# Minibinder design against a Thermoprotei M67 family peptidase

Target, an M67 family peptidase from Thermoprotei (possibly one domain of it): MGIRKCRKPLKVKKEILNAILCEAKRNSIEICGLLFGTISKESFNVLSYALIRNVENSPISFKMDPREMFSEIIKHRNKSMDIVGLFHSHMTSVAPSTKDLYYMRLWNVPWLIVDRRGNFSAYIIENDELCLVETIVVE

Starting binder, 91 residues: NSDDEKDRKLIRAAIEILKEAKRTVKENPVTAEQMQRLFDKFVDFVAENNILDLAEKTKDPELKKEFDKEFDKFLDKWSAFRAPPSSPSSQ

Backbone model:
Amino acid sequence: MGIRKCRKPLKVKKEILNAILCEAKRNSIEICGLLFGTISKESFNVLSYALIRNVENSPISFKMDPREMFSEIIKHRNKSMDIVGLFHSHMTSVAPSTKDLYYMRLWNVPWLIVDRRGNFSAYIIENDELCLVETIVVE
Amino acid sequence: NSDDEKDRKLIRAAIEILKEAKRTVKENPVTAEQMQRLFDKFVDFVAENNILDLAEKTKDPELKKEFDKEFDKFLDKWSAFRAPPSSPSSQ
Repeated sequence: MGIRKCRKPLKVKKEILNAILCEAKRNSIEICGLLFGTISKESFNVLSYALIRNVENSPISFKMDPREMFSEIIKHRNKSMDIVGLFHSHMTSVAPSTKDLYYMRLWNVPWLIVDRRGNFSAYIIENDELCLVETIVVE
Repeated sequence: NSDDEKDRKLIRAAIEILKEAKRTVKENPVTAEQMQRLFDKFVDFVAENNILDLAEKTKDPELKKEFDKEFDKFLDKWSAFRAPPSSPSSQ
């Protein structure tokens, strides 16, 4: 019971989660990207995702390409979708790193961390406190 | 040629949004919320008016150069704001 659970879960379609897990498994560097959809009182609803180039090309760190991020945000805004989360991969653990915690303070949406073995976990910073976000996989 | 002039006016308006954001960031350290509002304002305008397509297609090379310059500056600042510092000296 070391981490508080956030009330609002991340709901993600199985096909999207599987695609992200597949990308993480295929790559020897950290992958990263954005999750798009809608935010309601009940959940962060993931309806689409975008893989964004990791400009650091590193197995232990990532930085999303800013022009690709902006382009994907515009593309999804034109479809009436908002950013509802971010994702990236780790080689060994799905817990957030110190760098991840810094990034998470700058975003008000869940952060999905995956590994290369099919594990995943989501987190958010609420009131300066790290919270576990339940990931609900839907059809 | 009035469609070309309308397009140039929209690109100039986008440039003014970027310049306003630059002035706001220079005046004070910005919070995450303030920076997000500046980003969202620009995103909304770009999406509503297809600014990226207009700037790519424009036949006004000086206007395109000015837009690309201000846009790249904004993206650099926005990216730096969103990226962790390489040392613990920044907050």

The site was a largely helical surface of the target, with the nonpolar Pro66, Met69, Phe70 and Ile74 flanked by Arg67 and Arg77. Binder helices 2, 3 and 4 gathered around target Phe70, while the end of helix 4 and the following loop reached target Tyr102, Tyr103, Leu106 and Trp107.

All structures and effects on binding described here were computed, not measured. Each candidate made one change to the incumbent, the best binder design up to that point.

## 1. D68E

With D68E, the binder was predicted to hold the target about as firmly as before. Asp68, in binder helix 4, only grazed target Arg67, and the longer glutamate formed a salt bridge with it. Binder Asp72 already paired with that arginine, which may have left little to gain. Asp68 stayed.

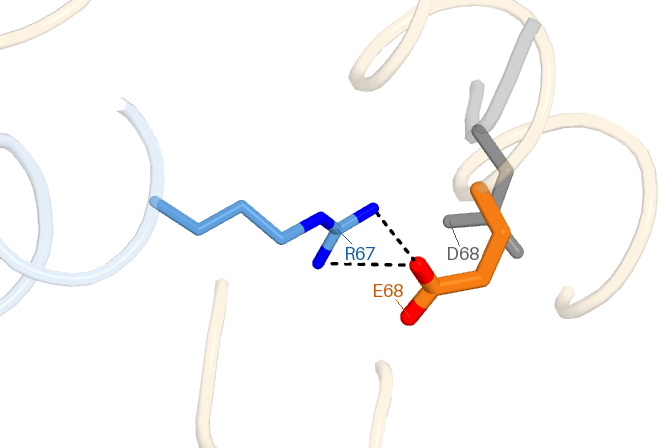
D68E beside target Arg67, with the old side chain in gray, the new one in orange and the target in blue. In every panel, a dashed line is a polar contact in that particular model; only those that persist from model to model count as bonds in the text.

## 2. D44H

As a variant of the incumbent, D44H was modelled as an equally effective binder. Asp44, in binder helix 2, formed a salt bridge with target Arg77. Histidine hardly reached the arginine, and the pose shifted. Losing the charge pair had no clear cost, but the change offered no reason to replace Asp44.

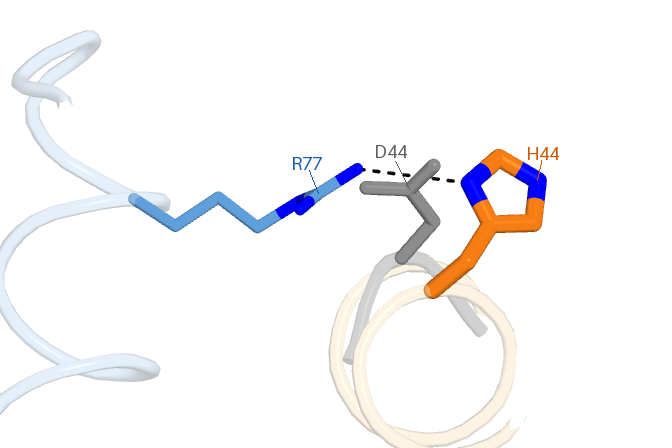
D44H with target Arg77.

## 3. D44L

Carrying D44L, the complex appeared about as stable as the incumbent's in the prediction. Leucine also gave up the salt bridge and only brushed target Arg77. Together with the histidine result, this suggested that the pair contributed little, as is common where water competes for the charges. Asp44 remained.

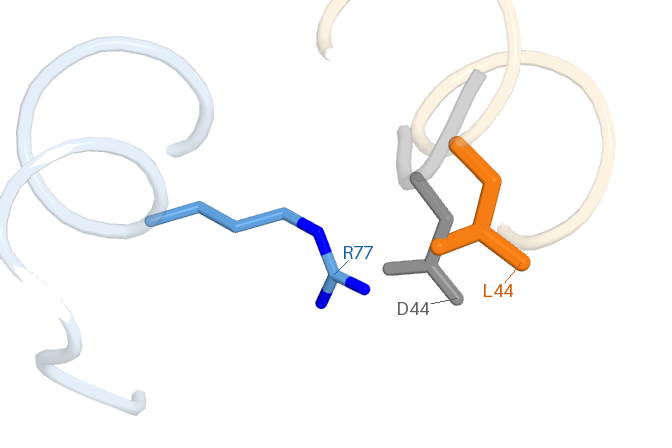
D44L with target Arg77.

## 4. L75F

Swapping in L75F produced a weaker predicted binder. Leu75, in binder helix 4, packed against target Arg67 and Phe70. Phenylalanine kept Phe70 but traded Arg67 for target Pro66 and Met69, and the binder moved. The rigid ring probably did not fit the space that leucine filled, and it was rejected.

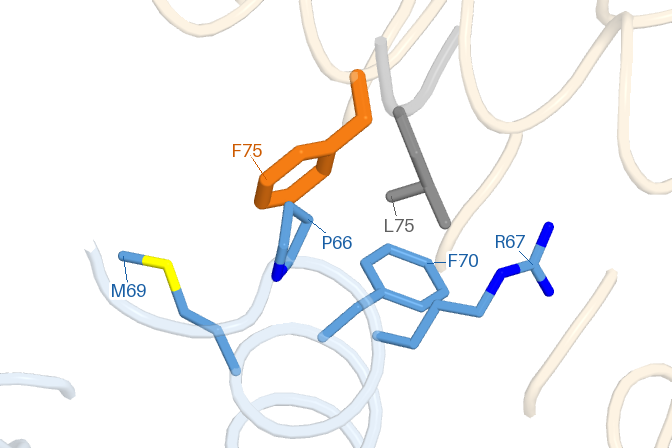
L75F among target Pro66, Arg67, Met69 and Phe70.

## 5. R82M

R82M was likely a large improvement, according to the prediction. Arg82, at the end of binder helix 4, lay against target Leu106 and hydrogen-bonded to its backbone. Methionine gave up that bond but packed against both Leu106 and target Tyr103, while binder Trp78 gained contact with target Pro66. A flexible, uncharged side chain plausibly suited this nonpolar patch better than a charge that is costly to bury. This candidate became the incumbent.

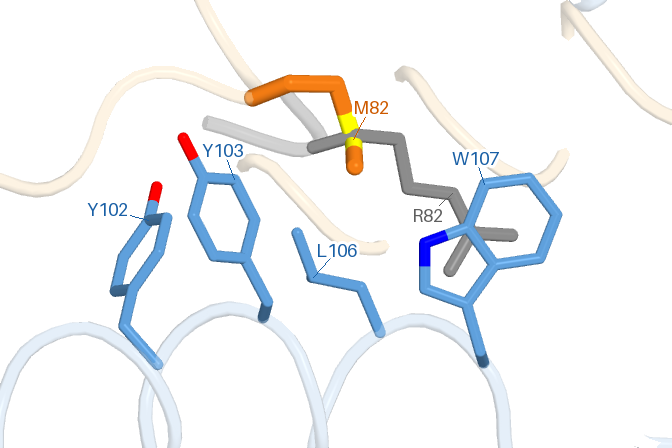
R82M with target Tyr102, Tyr103, Leu106 and Trp107.

## 6. F71L

With F71L, the binder was predicted to hold the target more firmly. At this helix 4 position, leucine packed against target Arg67 and Phe70 just as phenylalanine had, while a hydrogen bond from binder Ser79 to target Lys63 was lost. These contacts did not explain the gain, though the smaller side chain may have fitted more comfortably. F71L joined R82M in the incumbent.

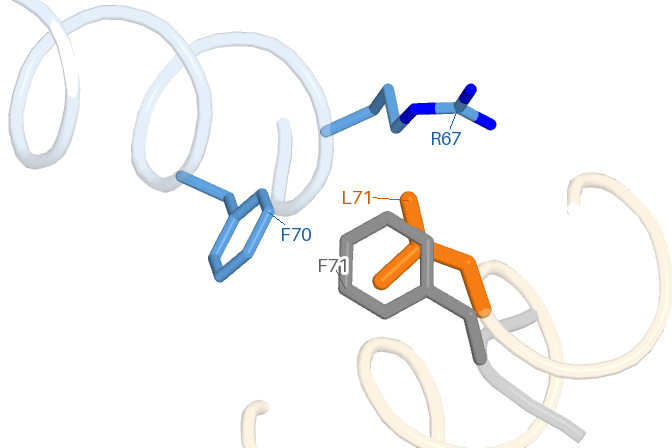
F71L against target Arg67 and Phe70.

## 7. S90K

The S90K variant was computed to bind about as well as the incumbent. Ser90, in the binder's C-terminal tail, skimmed target Ile60 and Ser61. Lysine found no lasting partner, so its charge presumably stayed in solvent. The change was not kept.

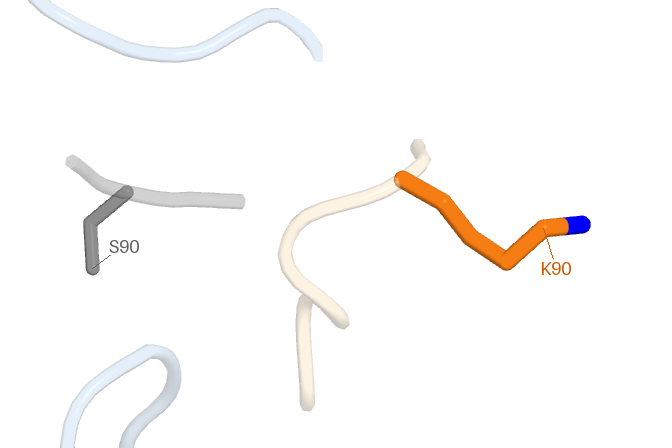
S90K, with the old binder laid onto the new pose and no target residue near enough to draw.

## 8. W78V

Carrying W78V, the modelled complex appeared less stable than the incumbent's. Trp78, in binder helix 4, packed against target Met69 and Trp107, whereas valine made no consistent target contact. Binder Ser79 also lost its packing on target Pro66. Binder Asp68 gained a backbone hydrogen bond to target Arg67, and binder Met82 reached target Met69, but these apparently could not replace the broad indole surface. Trp78 stayed.

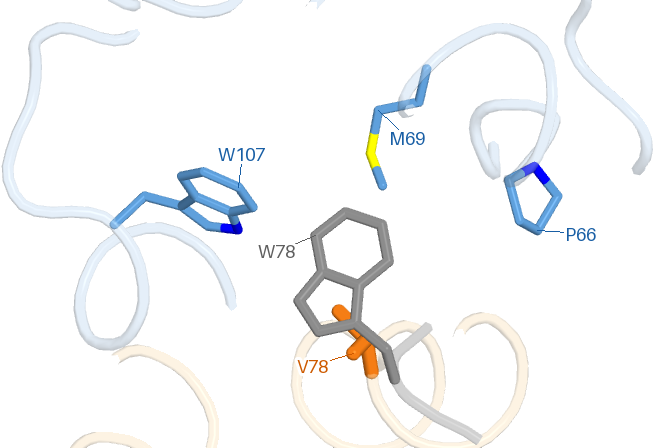
W78V with target Pro66, Met69 and Trp107.

## 9. N50T

Swapping in N50T left predicted binding much like the incumbent's. Asn50, in the loop after binder helix 2, made only glancing contact with target Asn78. Threonine lost even that, and the pose shifted. The original contact seemed to matter little, and the incumbent stood.

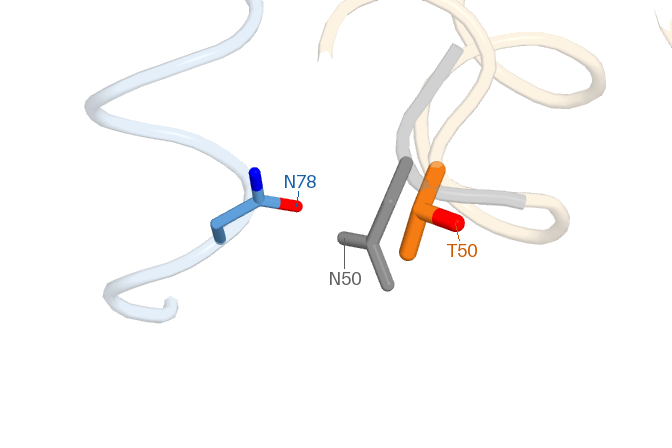
N50T near target Asn78.

## 10. N50W

N50W was likely a wash in predicted binding. Unlike asparagine or threonine, tryptophan packed against target Asn78. A large ring resting on a polar residue at the rim probably buried too little nonpolar surface to help. Binder Asn50 was retained.

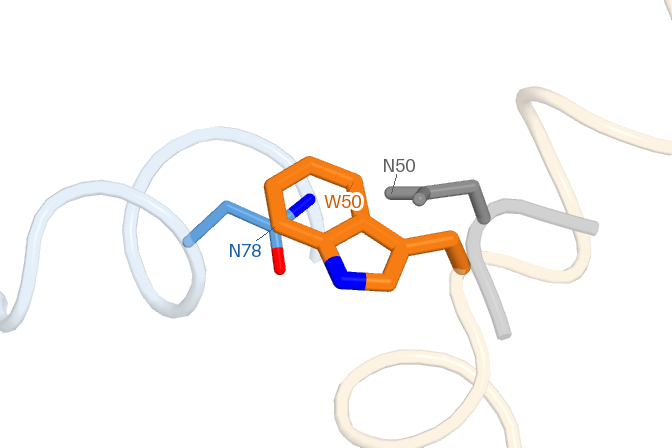
N50W beside target Asn78.

## 11. L75Y

With L75Y, the binder was predicted to hold the target far less firmly. In the incumbent, binder Leu75 nestled against target Pro66, Arg67 and Phe70. The tyrosine variant could not be placed reliably, so its contacts were unknown. Tyrosine may have repeated the poor fit of phenylalanine while adding a hydroxyl that needed a partner. It was discarded.

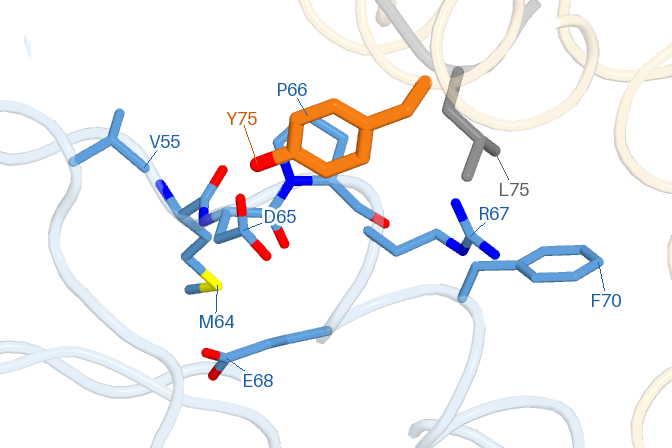
L75Y laid onto the earlier design's pose, with nearby target residues including Met64, Pro66, Arg67 and Phe70.

## 12. Q91Y

As a variant of the incumbent, Q91Y was expected to be a comparable binder. Neither glutamine nor tyrosine at the binder's last position made persistent contact with the target, so the ring had nothing to pack against. Gln91 stayed.

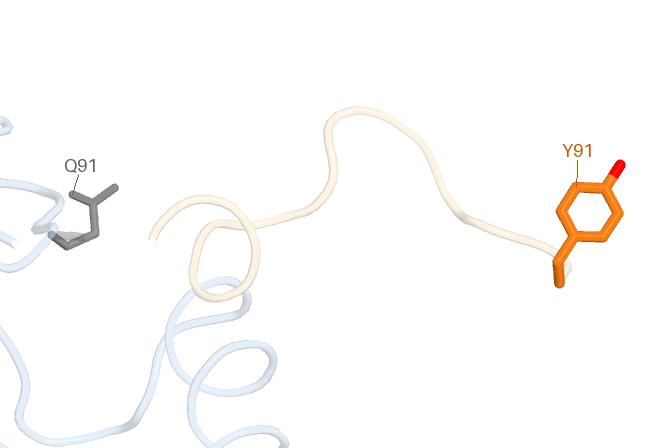
Q91Y, with the old binder laid onto the new pose and no target residue within drawing range.

## 13. Q91H

Carrying Q91H, the predicted complex appeared about as stable as the incumbent's. Histidine likewise formed no stable target contact, and binder Pro84 lost its packing against target Lys99 without evident cost. The tip of the tail seemed indifferent to these side chains, and the change was dropped.

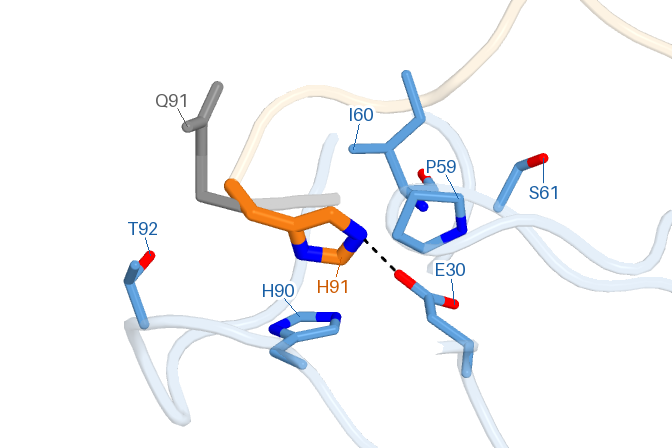
Q91H with target residues including Glu30, Pro59, Ile60 and Ser61.

## 14. V43Y

Swapping in V43Y gave a much weaker predicted binder. Val43, in binder helix 2, packed against target Phe70, Ile73 and Ile74. Tyrosine kept these and added target Arg77, but the pose changed. Binder Phe39, Trp78 and Met82 lost target Ile73, Trp107 and Leu106, respectively, while binder Pro84 and Pro85 picked up Trp107 and Ile73. The bulky ring probably levered the binder out of its seat, at the expense of distant packing. Val43 stayed.

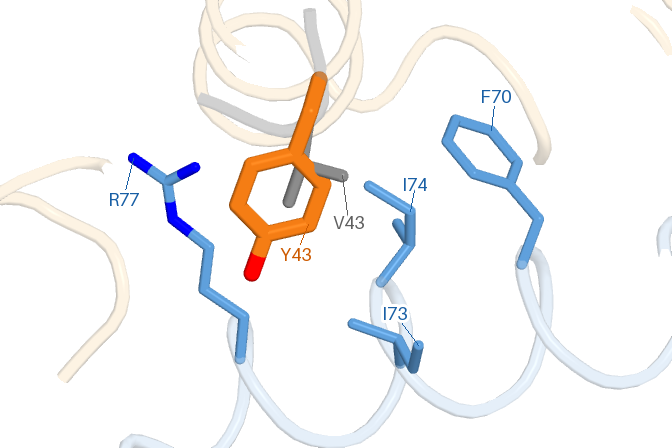
V43Y against target Phe70, Ile73, Ile74 and Arg77.

## 15. S90W

S90W was likely neutral for modelled binding. The binder's tail exchanged serine's faint contact with target Ile60 and Ser61 for an equally faint one between tryptophan and target Thr98. Like lysine, the ring found no firm resting place, and Ser90 remained.

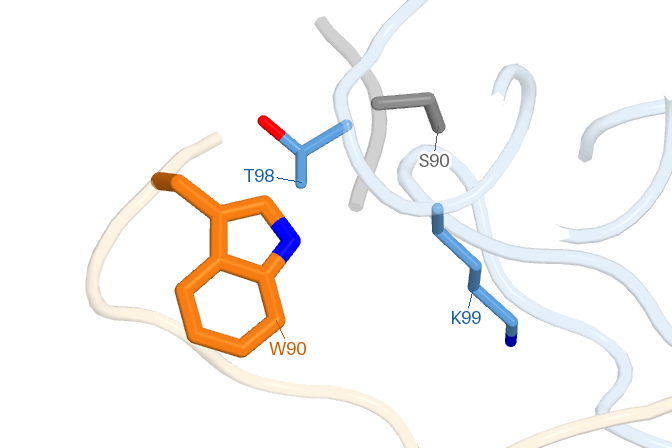
S90W near target Thr98 and Lys99, with the old binder laid onto the new pose.

## 16. L75Q

With L75Q, the binder's predicted hold on the target was far weaker. Glutamine hydrogen-bonded to the backbone of target Met64 and packed against target Pro66, Met69 and Phe70, but lost leucine's contact with Arg67. In the shifted pose, binder Val46, Met82 and Pro84 parted from target Phe70, Leu106 and Lys99, respectively. New packing by binder Ala32, Val43 and Phe74 did not compensate. With the aromatic results, this suggested that the position needed both leucine's shape and its nonpolar character. Leu75 was kept.

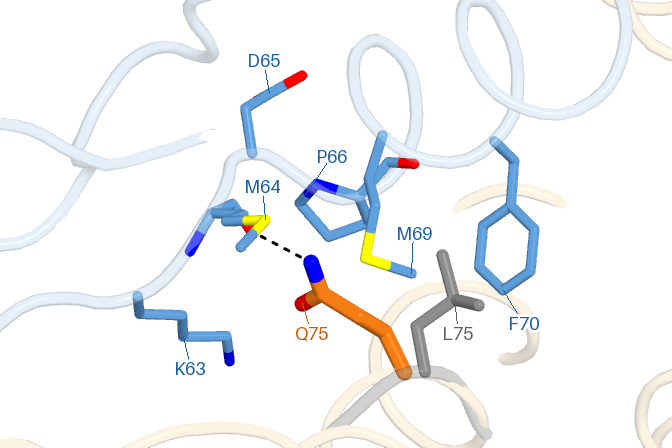
L75Q near target Met64, Pro66, Met69 and Phe70, with the old binder laid onto the new pose.

## 17. A83Q

The A83Q variant was predicted to be a stronger binder than the incumbent. Ala83, just beyond binder helix 4, scarcely met target Tyr102 and Tyr103. Glutamine packed against target Lys63, Met64 and Tyr103 and hydrogen-bonded to the Met64 backbone. Binder Met82 and Pro84 gained backbone hydrogen bonds to target Trp107 and Tyr103, respectively, and binder Ser86 replaced Pro84 against target Lys99. The longer side chain appeared to fill unused space and anchor the loop. This candidate became the incumbent.

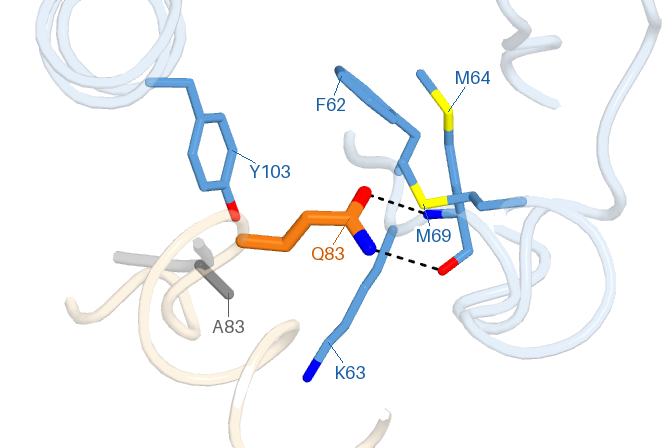
A83Q with target Phe62, Lys63, Met64, Met69 and Tyr103.

## 18. K9A

Carrying K9A, the computed complex appeared as stable as the incumbent's. Position 9, in binder helix 1, made no sustained target contact as either lysine or alanine. Removing a charge outside the interface had no clear effect, and Lys9 stayed.

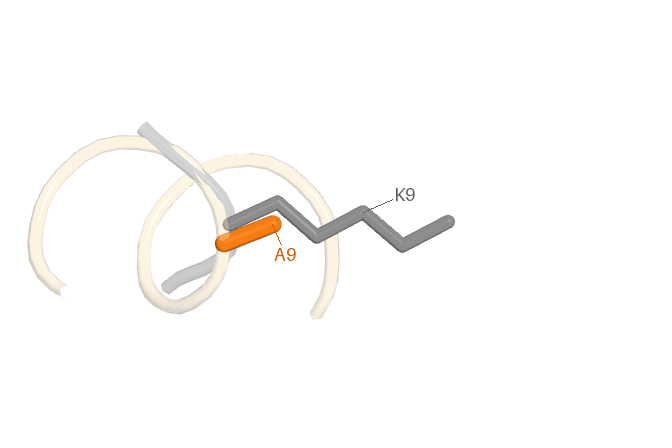
K9A, with no target residue close enough to draw.

## Final design

The best design overall carried F71L+R82M+A83Q. It had a confidently modelled interface and was predicted to bind far better than the starting design.

Final sequence: NSDDEKDRKLIRAAIEILKEAKRTVKENPVTAEQMQRLFDKFVDFVAENNILDLAEKTKDPELKKEFDKELDKFLDKWSAFMQPPSSPSSQ

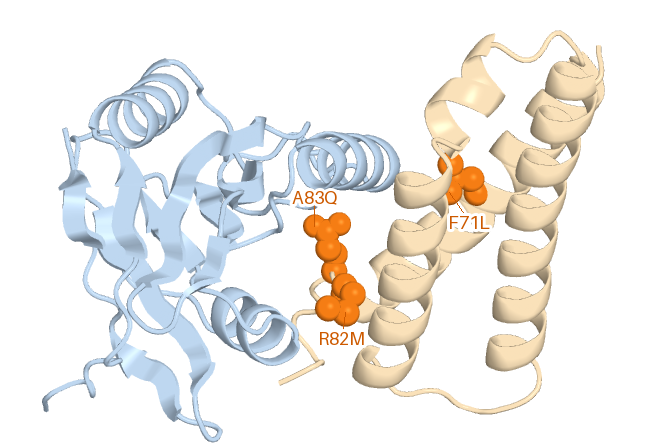
The final complex, with the target in pale blue, the binder in pale orange and the changed side chains as orange spheres.

## What the target wants from a binder

The predictions favored closely fitted nonpolar packing around target Phe70, supplied by binder Phe39, Phe42, Val43, Val46, Leu52, Leu71 and Leu75. Where tested, modest aliphatic side chains did best: valine over tyrosine at 43, leucine over phenylalanine at 71, and leucine over phenylalanine, tyrosine or glutamine at 75.

Toward target Met69, Tyr103, Leu106 and Trp107, they favored a large aromatic at binder position 78 and uncharged methionine at 82. Glutamine at 83 suited the adjoining target loop, combining packing with a hydrogen bond to the Met64 backbone.

Changes at binder positions 9, 44, 50, 68, 90 and 91 made little predicted difference, even when a salt bridge was made or broken. The things to avoid were aromatic bulk at 43 or 75, a polar side chain at 75, shrinking Trp78 and returning to arginine at 82. New contacts were a poor trade when they displaced the core packing.